User: How can a small helical binder grip a surface where greasy side chains lie among charged ones and exposed backbone? That is the problem at this site, formed by helix, strand and loop in an Lrp/AsnC family transcriptional regulator from Tateyamaria.

Target: MLNDTDRRILRQWQAAPDLSPAELAERARVSIGQLARRQARLREAGVVRGVRAVIDWAALGYVVEVSLRVTLDKTQGSAFDQFIDAARAVPEVIEIQTFLGRVDVRLSVIARDMAHYQHLYRSKILTLPHIADIEALMHVARIKSDEALPL

Starting binder: SSFPEETYEDARAIYEEGLRAGNEKIIRKFEEFERKYREFRRTGDFQLFIRVFLLSFQLLFLRKQQ

Computed backbone of the complex, before any changes:
């Protein structure tokens, strides 16, 4: 899949994304020129999907996070797509996952406080189409997330 | 944070509607809510507060279903 040199670059880059090209090249044991060419190839190949700031939504005042486990009434063949399209339009839904099992879809919802979440639930969540069952789990903590991939 | 009285009043209104409709799912869910609410009032336990609040959302869903 990836050769050893690519893995060294990705390992160092993931661990310290703010390194200068010179520092990253040194740690990955490649020349600066080789680093630049390999990073470009990795981006073009889609191995590196992008670089972005990771923002803590709690620092923006979103102190409530709820995981919604949804089972859909799939009587209509379009039910799944209609639910997903509607859920994608809700800004406070920050993650949508689908499953093969009893639970069909999981939504991660953020809110500024419990009153805001109650409003979201009534006005934007319960109005989503084709819900057969829905269960909420309140997030207490994220123990491991966005941490290094095994390279 | 403390349990708002509005949430309890909303849950009781849903329960009364469920009683009139003979909705067993709502009746059973409110009984669970009421037991947890009483335990929360006795202990002040924040975990129970969260569970009571989540149960109130299940009541909202069940009302929508009926």
């Amino acid at each position: 899949m990836l050769n050893d040199t690519d893995r060294r670059i990705l390992r160092q880059w993931q661990a310290a994304p703010d390194l200068s090209p010179a520092e990253l090249a040194e740690r990955a044991r490649v020349s600066i020129g080789q680093l630049a060419r390999r990073q470009a190839r990795l981006r073009e190949a889609g191995v590196v999907r992008g670089v972005r700031a990771v923002i803590d939504w709690a620092a923006l005042g979103y102190v409530v996070e709820v995981s919604l486990r949804v089972t859909l009434d799939k009587t209509q063949g379009s039910a799944f797509d209609q639910f997903i399209d509607a859920a994608r339009a809700v800004p406070e839904v920050i993650e949508i996952q689908t499953f093969l099992g009893r639970v069909d879809v999981r939504l991660s919802v953020i809110a500024r406080d419990m009153a805001h979440y109650q409003h979201l639930y009534r006005s934007k969540i319960l109005t989503l189409p084709h819900i057969a069952d829905i269960e909420a789990l309140m997030h207490v903590a994220r123990i491991k997330s966005d941490e290094a991939l095994p390279l | 944070s403390s349990f708002p009285e509005e949430t309890y009043e909303d849950a009781r209104a849903i329960y009364e509607e469920g009683l009139r409709a003979g909705n067993e799912k709502i009746i059973r869910k409110f009984e669970e809510f009421e037991r947890k609410y009483r335990e929360f009032r006795r202990t002040g336990d924040f975990q129970l507060f969260i569970r009571v609040f989540l149960l109130s959302f299940q009541l909202l869903f069940l009302r929508k279903q009926q």

Model: It has to cover the nonpolar parts without stranding polar groups away from water. The starting binder lays its third helix across target residues including Met114, Tyr121, Leu126 and Met138, while its first helix reaches Arg122. All structures and effects described here come from a predictive model, and real binding may differ. Each trial alters the template, meaning the best design so far, and is compared with it.

User: The first trial is F53I+L54I+F61V. What happens?

Model: The binder's Phe53 rests on target Met114, its Leu54 on Met138, and its Phe61 on Leu126, Ile131, Asp133 and Ile134. Together the substitutions are predicted to weaken binding, and no reliable bound arrangement emerges. All the new residues branch at the beta carbon, which may cost helix stability as well as reach, but none can be blamed individually.

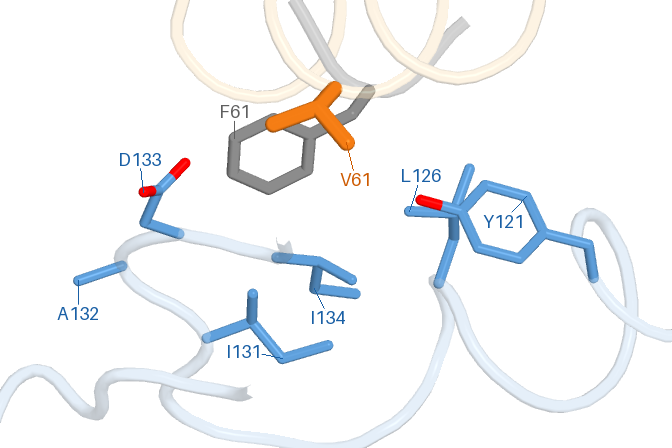
Binder substitution F61V is shown near target Leu126, Ile131 and Ile134, with the old side chain gray, the new one orange and target residues blue. In every panel, a dashed line is a polar contact in that particular model; some don't hold up in repeat predictions, and the text doesn't count them.

User: What about F57Y?

Model: Binder Phe57 lies against target Tyr117, Gln118 and Tyr121, with a backbone hydrogen bond to Tyr121. Tyrosine is computed to be unfavorable. The binder's placement becomes uncertain, perhaps because the added hydroxyl finds neither room nor a partner.

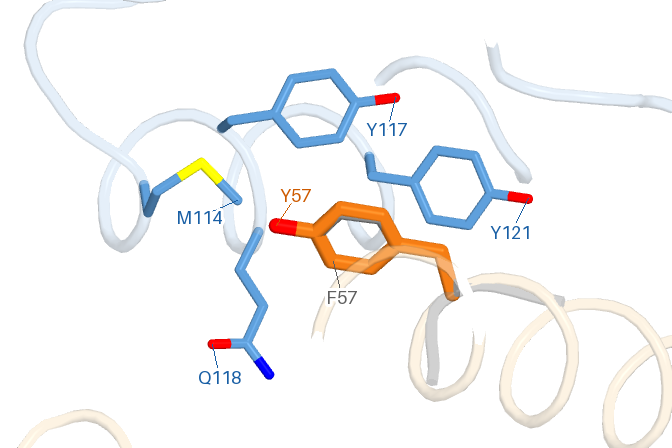
Binder substitution F57Y is shown with target Met114, Tyr117, Gln118 and Tyr121.

User: And K64N?

Model: The binder's Lys64 leans on Leu126 in the target's loop. Predicted binding is about the same with asparagine, so the template stays. The shorter side chain only grazes Leu126, suggesting that this packing contributes little.

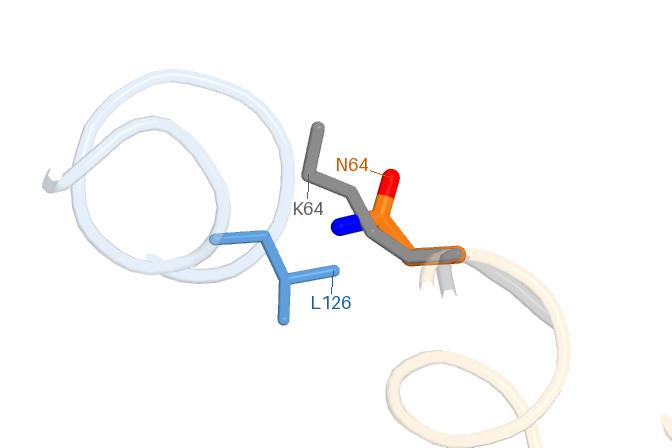
Binder substitution K64N appears beside target Leu126.

User: How does K64L fare?

Model: This replaces the same lysine against target Leu126, and it is predicted to weaken binding. There is no dependable pose to explain why. Since asparagine is tolerated, the position may prefer a polar residue despite its greasy neighbor.

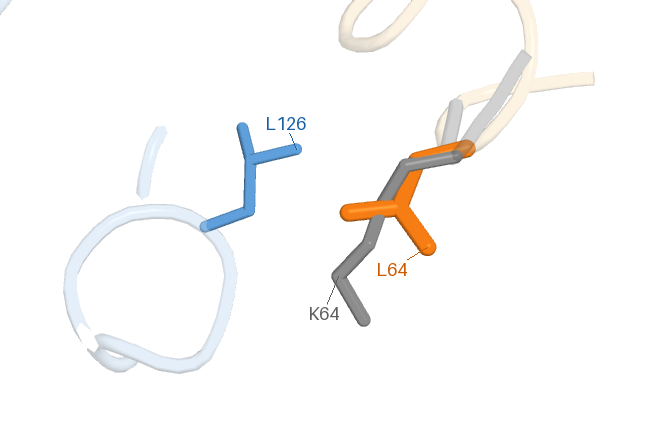
Binder substitution K64L appears beside target Leu126.

User: What comes of D10E+F53I+F61H+Q65M?

Model: Binder Asp10 forms a salt bridge with target Arg122. The binder's Phe53 covers Met114, its Phe61 covers the patch around Ile131, and its Gln65 brushes Ile131 and Ala132. The combination is computed to be unfavorable, leaving the complex poorly defined. Losing both phenylalanines is a plausible cause, though the effects cannot be separated.

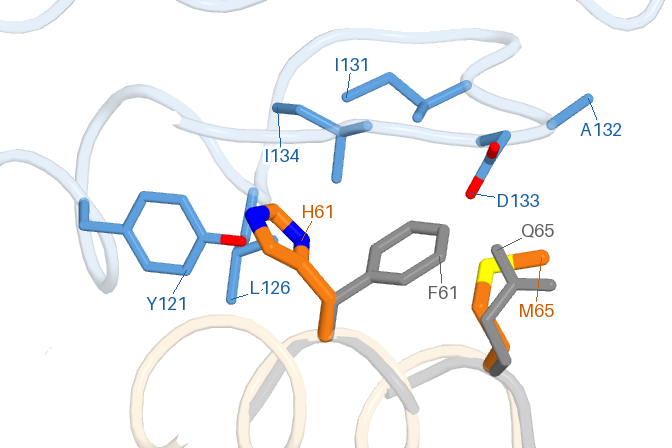
Binder substitutions F61H+Q65M, with the variant laid onto the earlier design's pose, are shown near target Leu126, Ile131 and Ala132.

User: What does F61W do alone?

Model: Binder Phe61 sits where the target's loop meets a strand, touching Leu126, Ile131, Asp133 and Ile134. Tryptophan there is predicted to weaken binding. The binder has no clear position on the target, possibly because the double ring is too bulky for this patch.

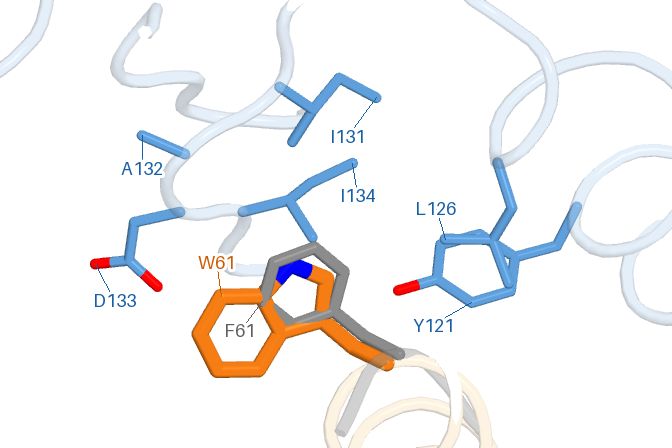
Binder substitution F61W is shown among target Leu126, Ile131, Asp133 and Ile134.

User: And D10E by itself?

Model: Binder Asp10 pairs with target Arg122. Lengthening it is computed to be roughly neutral, and the starting design remains the template. Glutamate makes the same salt bridge, so either acid seems able to reach the flexible arginine.

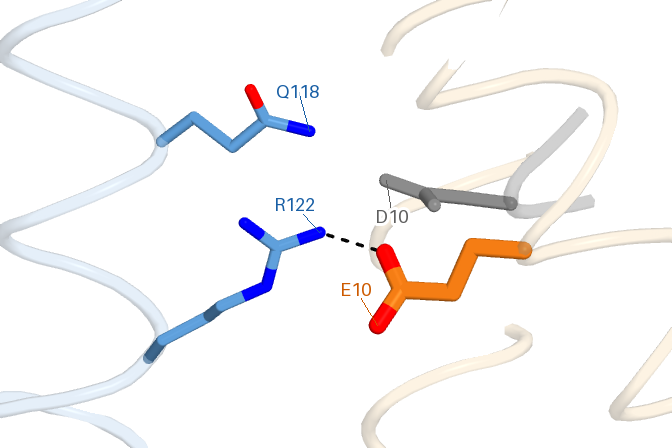
Binder substitution D10E is shown with target Gln118 and Arg122.

User: What happens with T7I?

Model: Thr7, in the binder's first helix, makes only glancing contact with target Gln118. Isoleucine is predicted to strengthen binding and enters the template. It hardly touches Gln118 either, but binder Phe3 now settles on target Met114 and Ala115. The benefit may therefore be indirect, through a change in how the first helix sits.

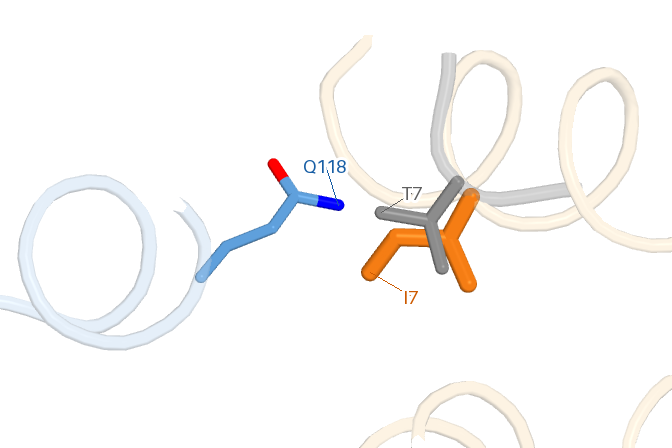
Binder substitution T7I appears beside target Gln118.

User: What about F57L?

Model: The ring of binder Phe57 contacts target Tyr117, Gln118 and Tyr121. Leucine is computed to be favorable and is carried forward. It gives up Gln118 but keeps both tyrosines and the backbone hydrogen bond. Binder Phe53 now reaches target Gln118, and binder Leu54 reaches Ala136. A smaller residue probably lets the helix seat more closely, which also fits the tyrosine result. One possible cost is that binder Arg63 approaches the similarly charged target Arg122.

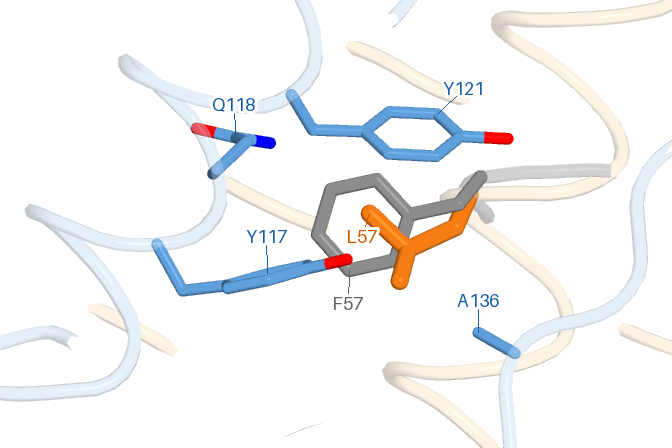
Binder substitution F57L is shown with target Tyr117, Gln118, Tyr121 and Ala136.

User: How does F3I+I7L+L60G+R63H compare?

Model: Binder Phe3 covers target Met114 and Ala115, and binder Ile7 skims Gln118. The binder's Leu60 lies on Tyr121 and Arg122, with its Arg63 near that arginine. This set is predicted to weaken binding greatly, and it yields no trustworthy pose. Glycine removes a packing side chain and tends to loosen helices, making it a suspect, but the other substitutions may contribute.

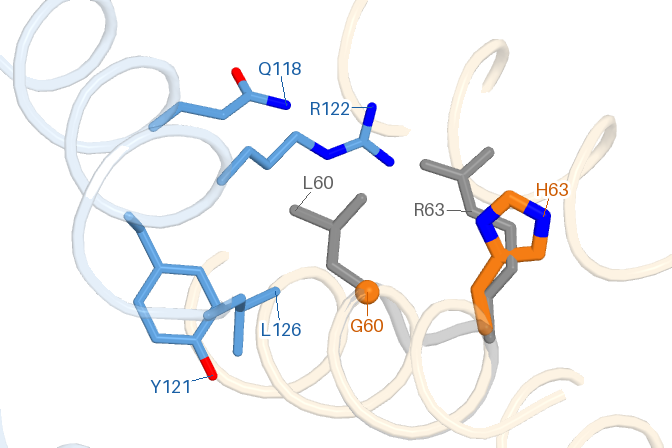
Binder substitutions L60G+R63H are shown near target Tyr121, Arg122 and Leu126.

User: What is the effect of F61M?

Model: Binder Phe61 still touches target Leu126, Ile131, Asp133 and Ile134. Methionine is computed to be unfavorable. It retains the isoleucines but loses Leu126 and Asp133, while binder Lys64 gains a hydrogen bond to the Leu126 backbone. The slender, flexible chain seems to cover this patch less well, and the new bond apparently does not compensate.

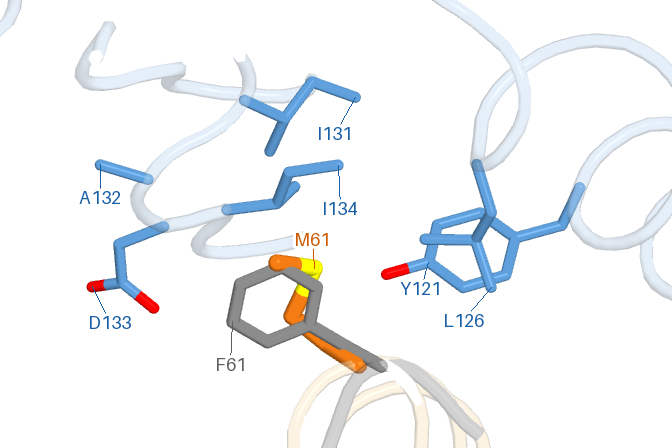
Binder substitution F61M is shown among target Leu126, Ile131, Asp133 and Ile134.

User: And D10E+Q58K+L60M?

Model: Binder Asp10 pairs with target Arg122, binder Gln58 has no lasting partner on the target, and binder Leu60 rests on Tyr121 and Arg122. The trio is predicted to strengthen binding and becomes the template. The new Glu10 keeps the salt bridge and hydrogen bonds to target Gln118. Lys58 pairs with target Asp133 and bonds to the backbone of Ile134, while Met60 extends its packing to target Gln118. Because D10E alone was neutral in an earlier template, the lysine's hold on the strand is an appealing explanation, but no trial isolates it.

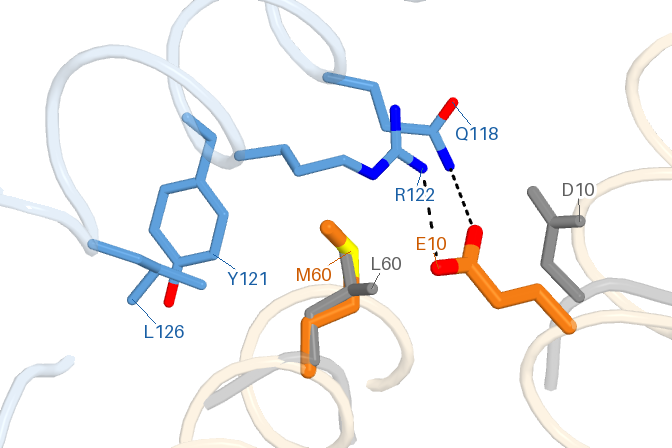
Binder substitutions L60M+D10E are shown with target Gln118, Tyr121 and Arg122.

User: What does R28A+E34D+Q65L do?

Model: Arg28 and Glu34, in the binder's second helix, make no persistent target contact, while its Gln65 now hydrogen bonds to the backbone of target Ala132. Predicted binding is essentially unchanged, and the template is kept. Ala28 and Asp34 stay out of the interface, and Leu65 merely brushes target Ile131 and Ala132, so the lost bond appears dispensable.

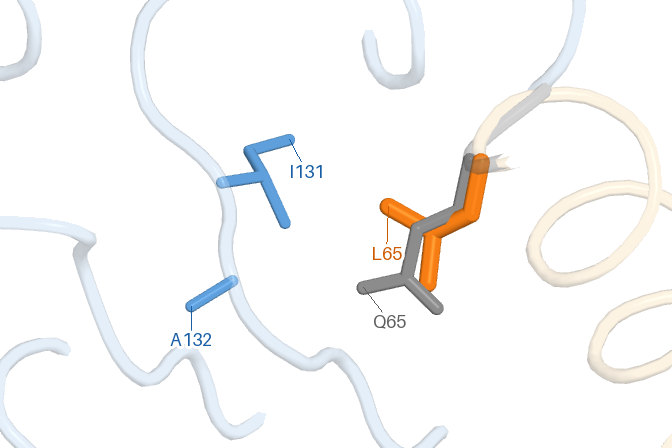
Binder substitution Q65L appears beside target Ile131 and Ala132.

User: What about A21L+R51P+F61L+Q65L?

Model: Binder Ala21 and Arg51 do not consistently engage the target. The binder's Phe61 occupies the patch around Ile131, and its Gln65 bonds to the Ala132 backbone. The set is computed to be favorable, and all four substitutions are kept. Leu61 contacts target Leu126, Asp133 and Ile134, and Leu65 grazes Ile131 and Ala132. Binder Met60 gains target Leu126, while binder Phe53 loses Gln118. Leu21 and Pro51 remain outside the interface but could reshape the binder, since proline often bends a helix. The contacts do not reveal which substitution helps.

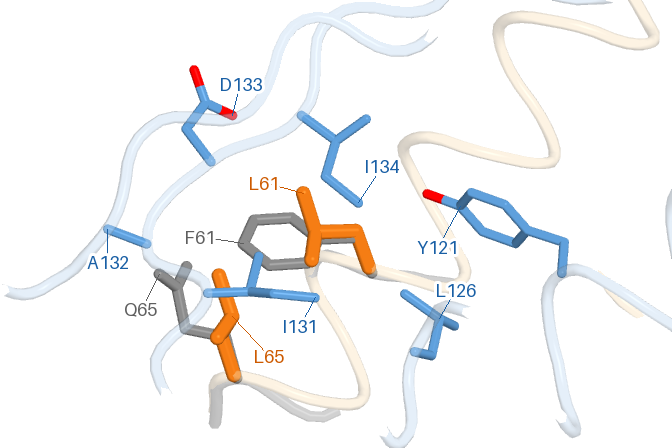
Binder substitutions F61L+Q65L are shown near target Leu126, Ile131, Ala132 and Ile134.

User: How does F3Y fare?

Model: Binder Phe3 lies on target Met114 and Ala115. Tyrosine is computed to make little difference and is not adopted. It preserves that packing and adds hydrogen bonds to target Gln118 and the Met114 backbone. These may only repay the cost of taking the hydroxyl out of water.

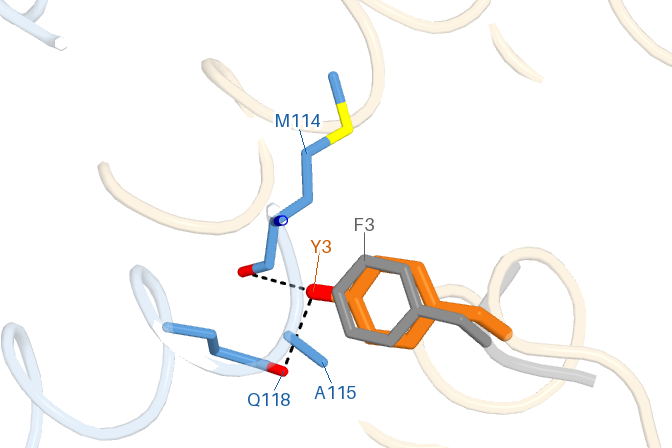
Binder substitution F3Y is shown with target Met114, Ala115 and Gln118.

User: And E10D+F49M+L65N?

Model: Binder Glu10 engages target Gln118 and Arg122, binder Phe49 rests on Met114, and binder Leu65 skims Ile131 and Ala132. These substitutions are predicted to weaken binding, so the template stands. Asp10 keeps the salt bridge but loses target Gln118, and Met49 scarcely reaches Met114. Binder Lys58 also loses a salt bridge that it makes with target Glu135 in the template. Asn65 gains a bond to the target's Ala132 backbone, which seems too little to offset these losses.

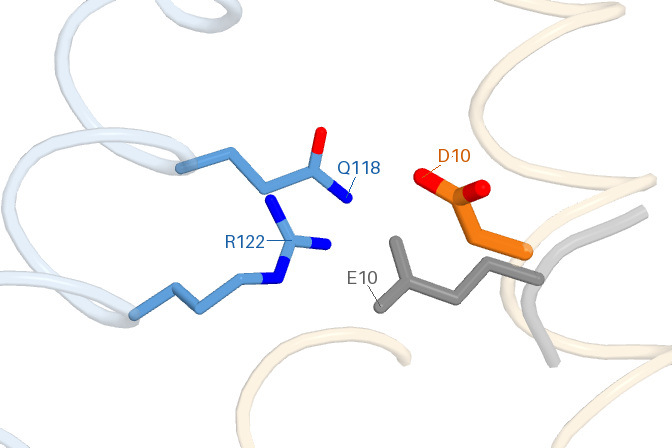
Binder substitution E10D is shown with target Gln118 and Arg122.

User: Which design is best overall, and what does this target want from a binder?

Model: The best carries T7I+D10E+A21L+R51P+F57L+Q58K+L60M+F61L+Q65L. It is computed to be far more favorable than the start, with a confidently predicted interface.

Final binder: SSFPEEIYEEARAIYEEGLRLGNEKIIRKFEEFERKYREFRRTGDFQLFIPVFLLSLKLMLLRKLQ

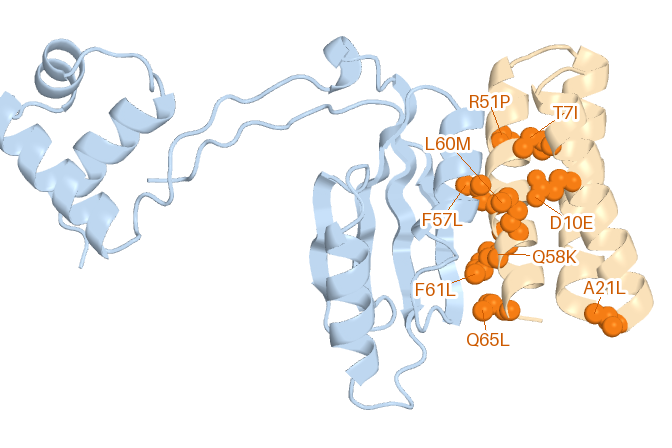
The whole final complex is shown with the target pale blue, the binder pale orange and side chains that differ from the start as orange spheres.

The predictions favor a hydrophobic face along the binder's third helix, helped by the first. Binder Phe3, Phe46, Phe49 and Phe53 gather around target Met114, while binder Ile50, Phe53 and Leu54 cover Met138. Against target Tyr117 and Tyr121, position 57 does better with leucine than with either aromatic residue tried. That choice and isoleucine at position 7 are the gains supported by single substitutions. Methionine at 60 and leucine at 61 extend the face to target Leu126, though both arrive only in combinations.

Around this face, the favored design matches the target's charges, with an acid at binder position 10 for Arg122 and lysine at 58 for Asp133 and Glu135. Position 64 appears best left polar. The predictions argue against tyrosine at 57, tryptophan or methionine at 61, and leucine at 64, and less certainly against glycine at 60 or beta-branched residues at 53, 54 and 61. They also suggest that an extra hydrogen bond at the rim need not improve a design.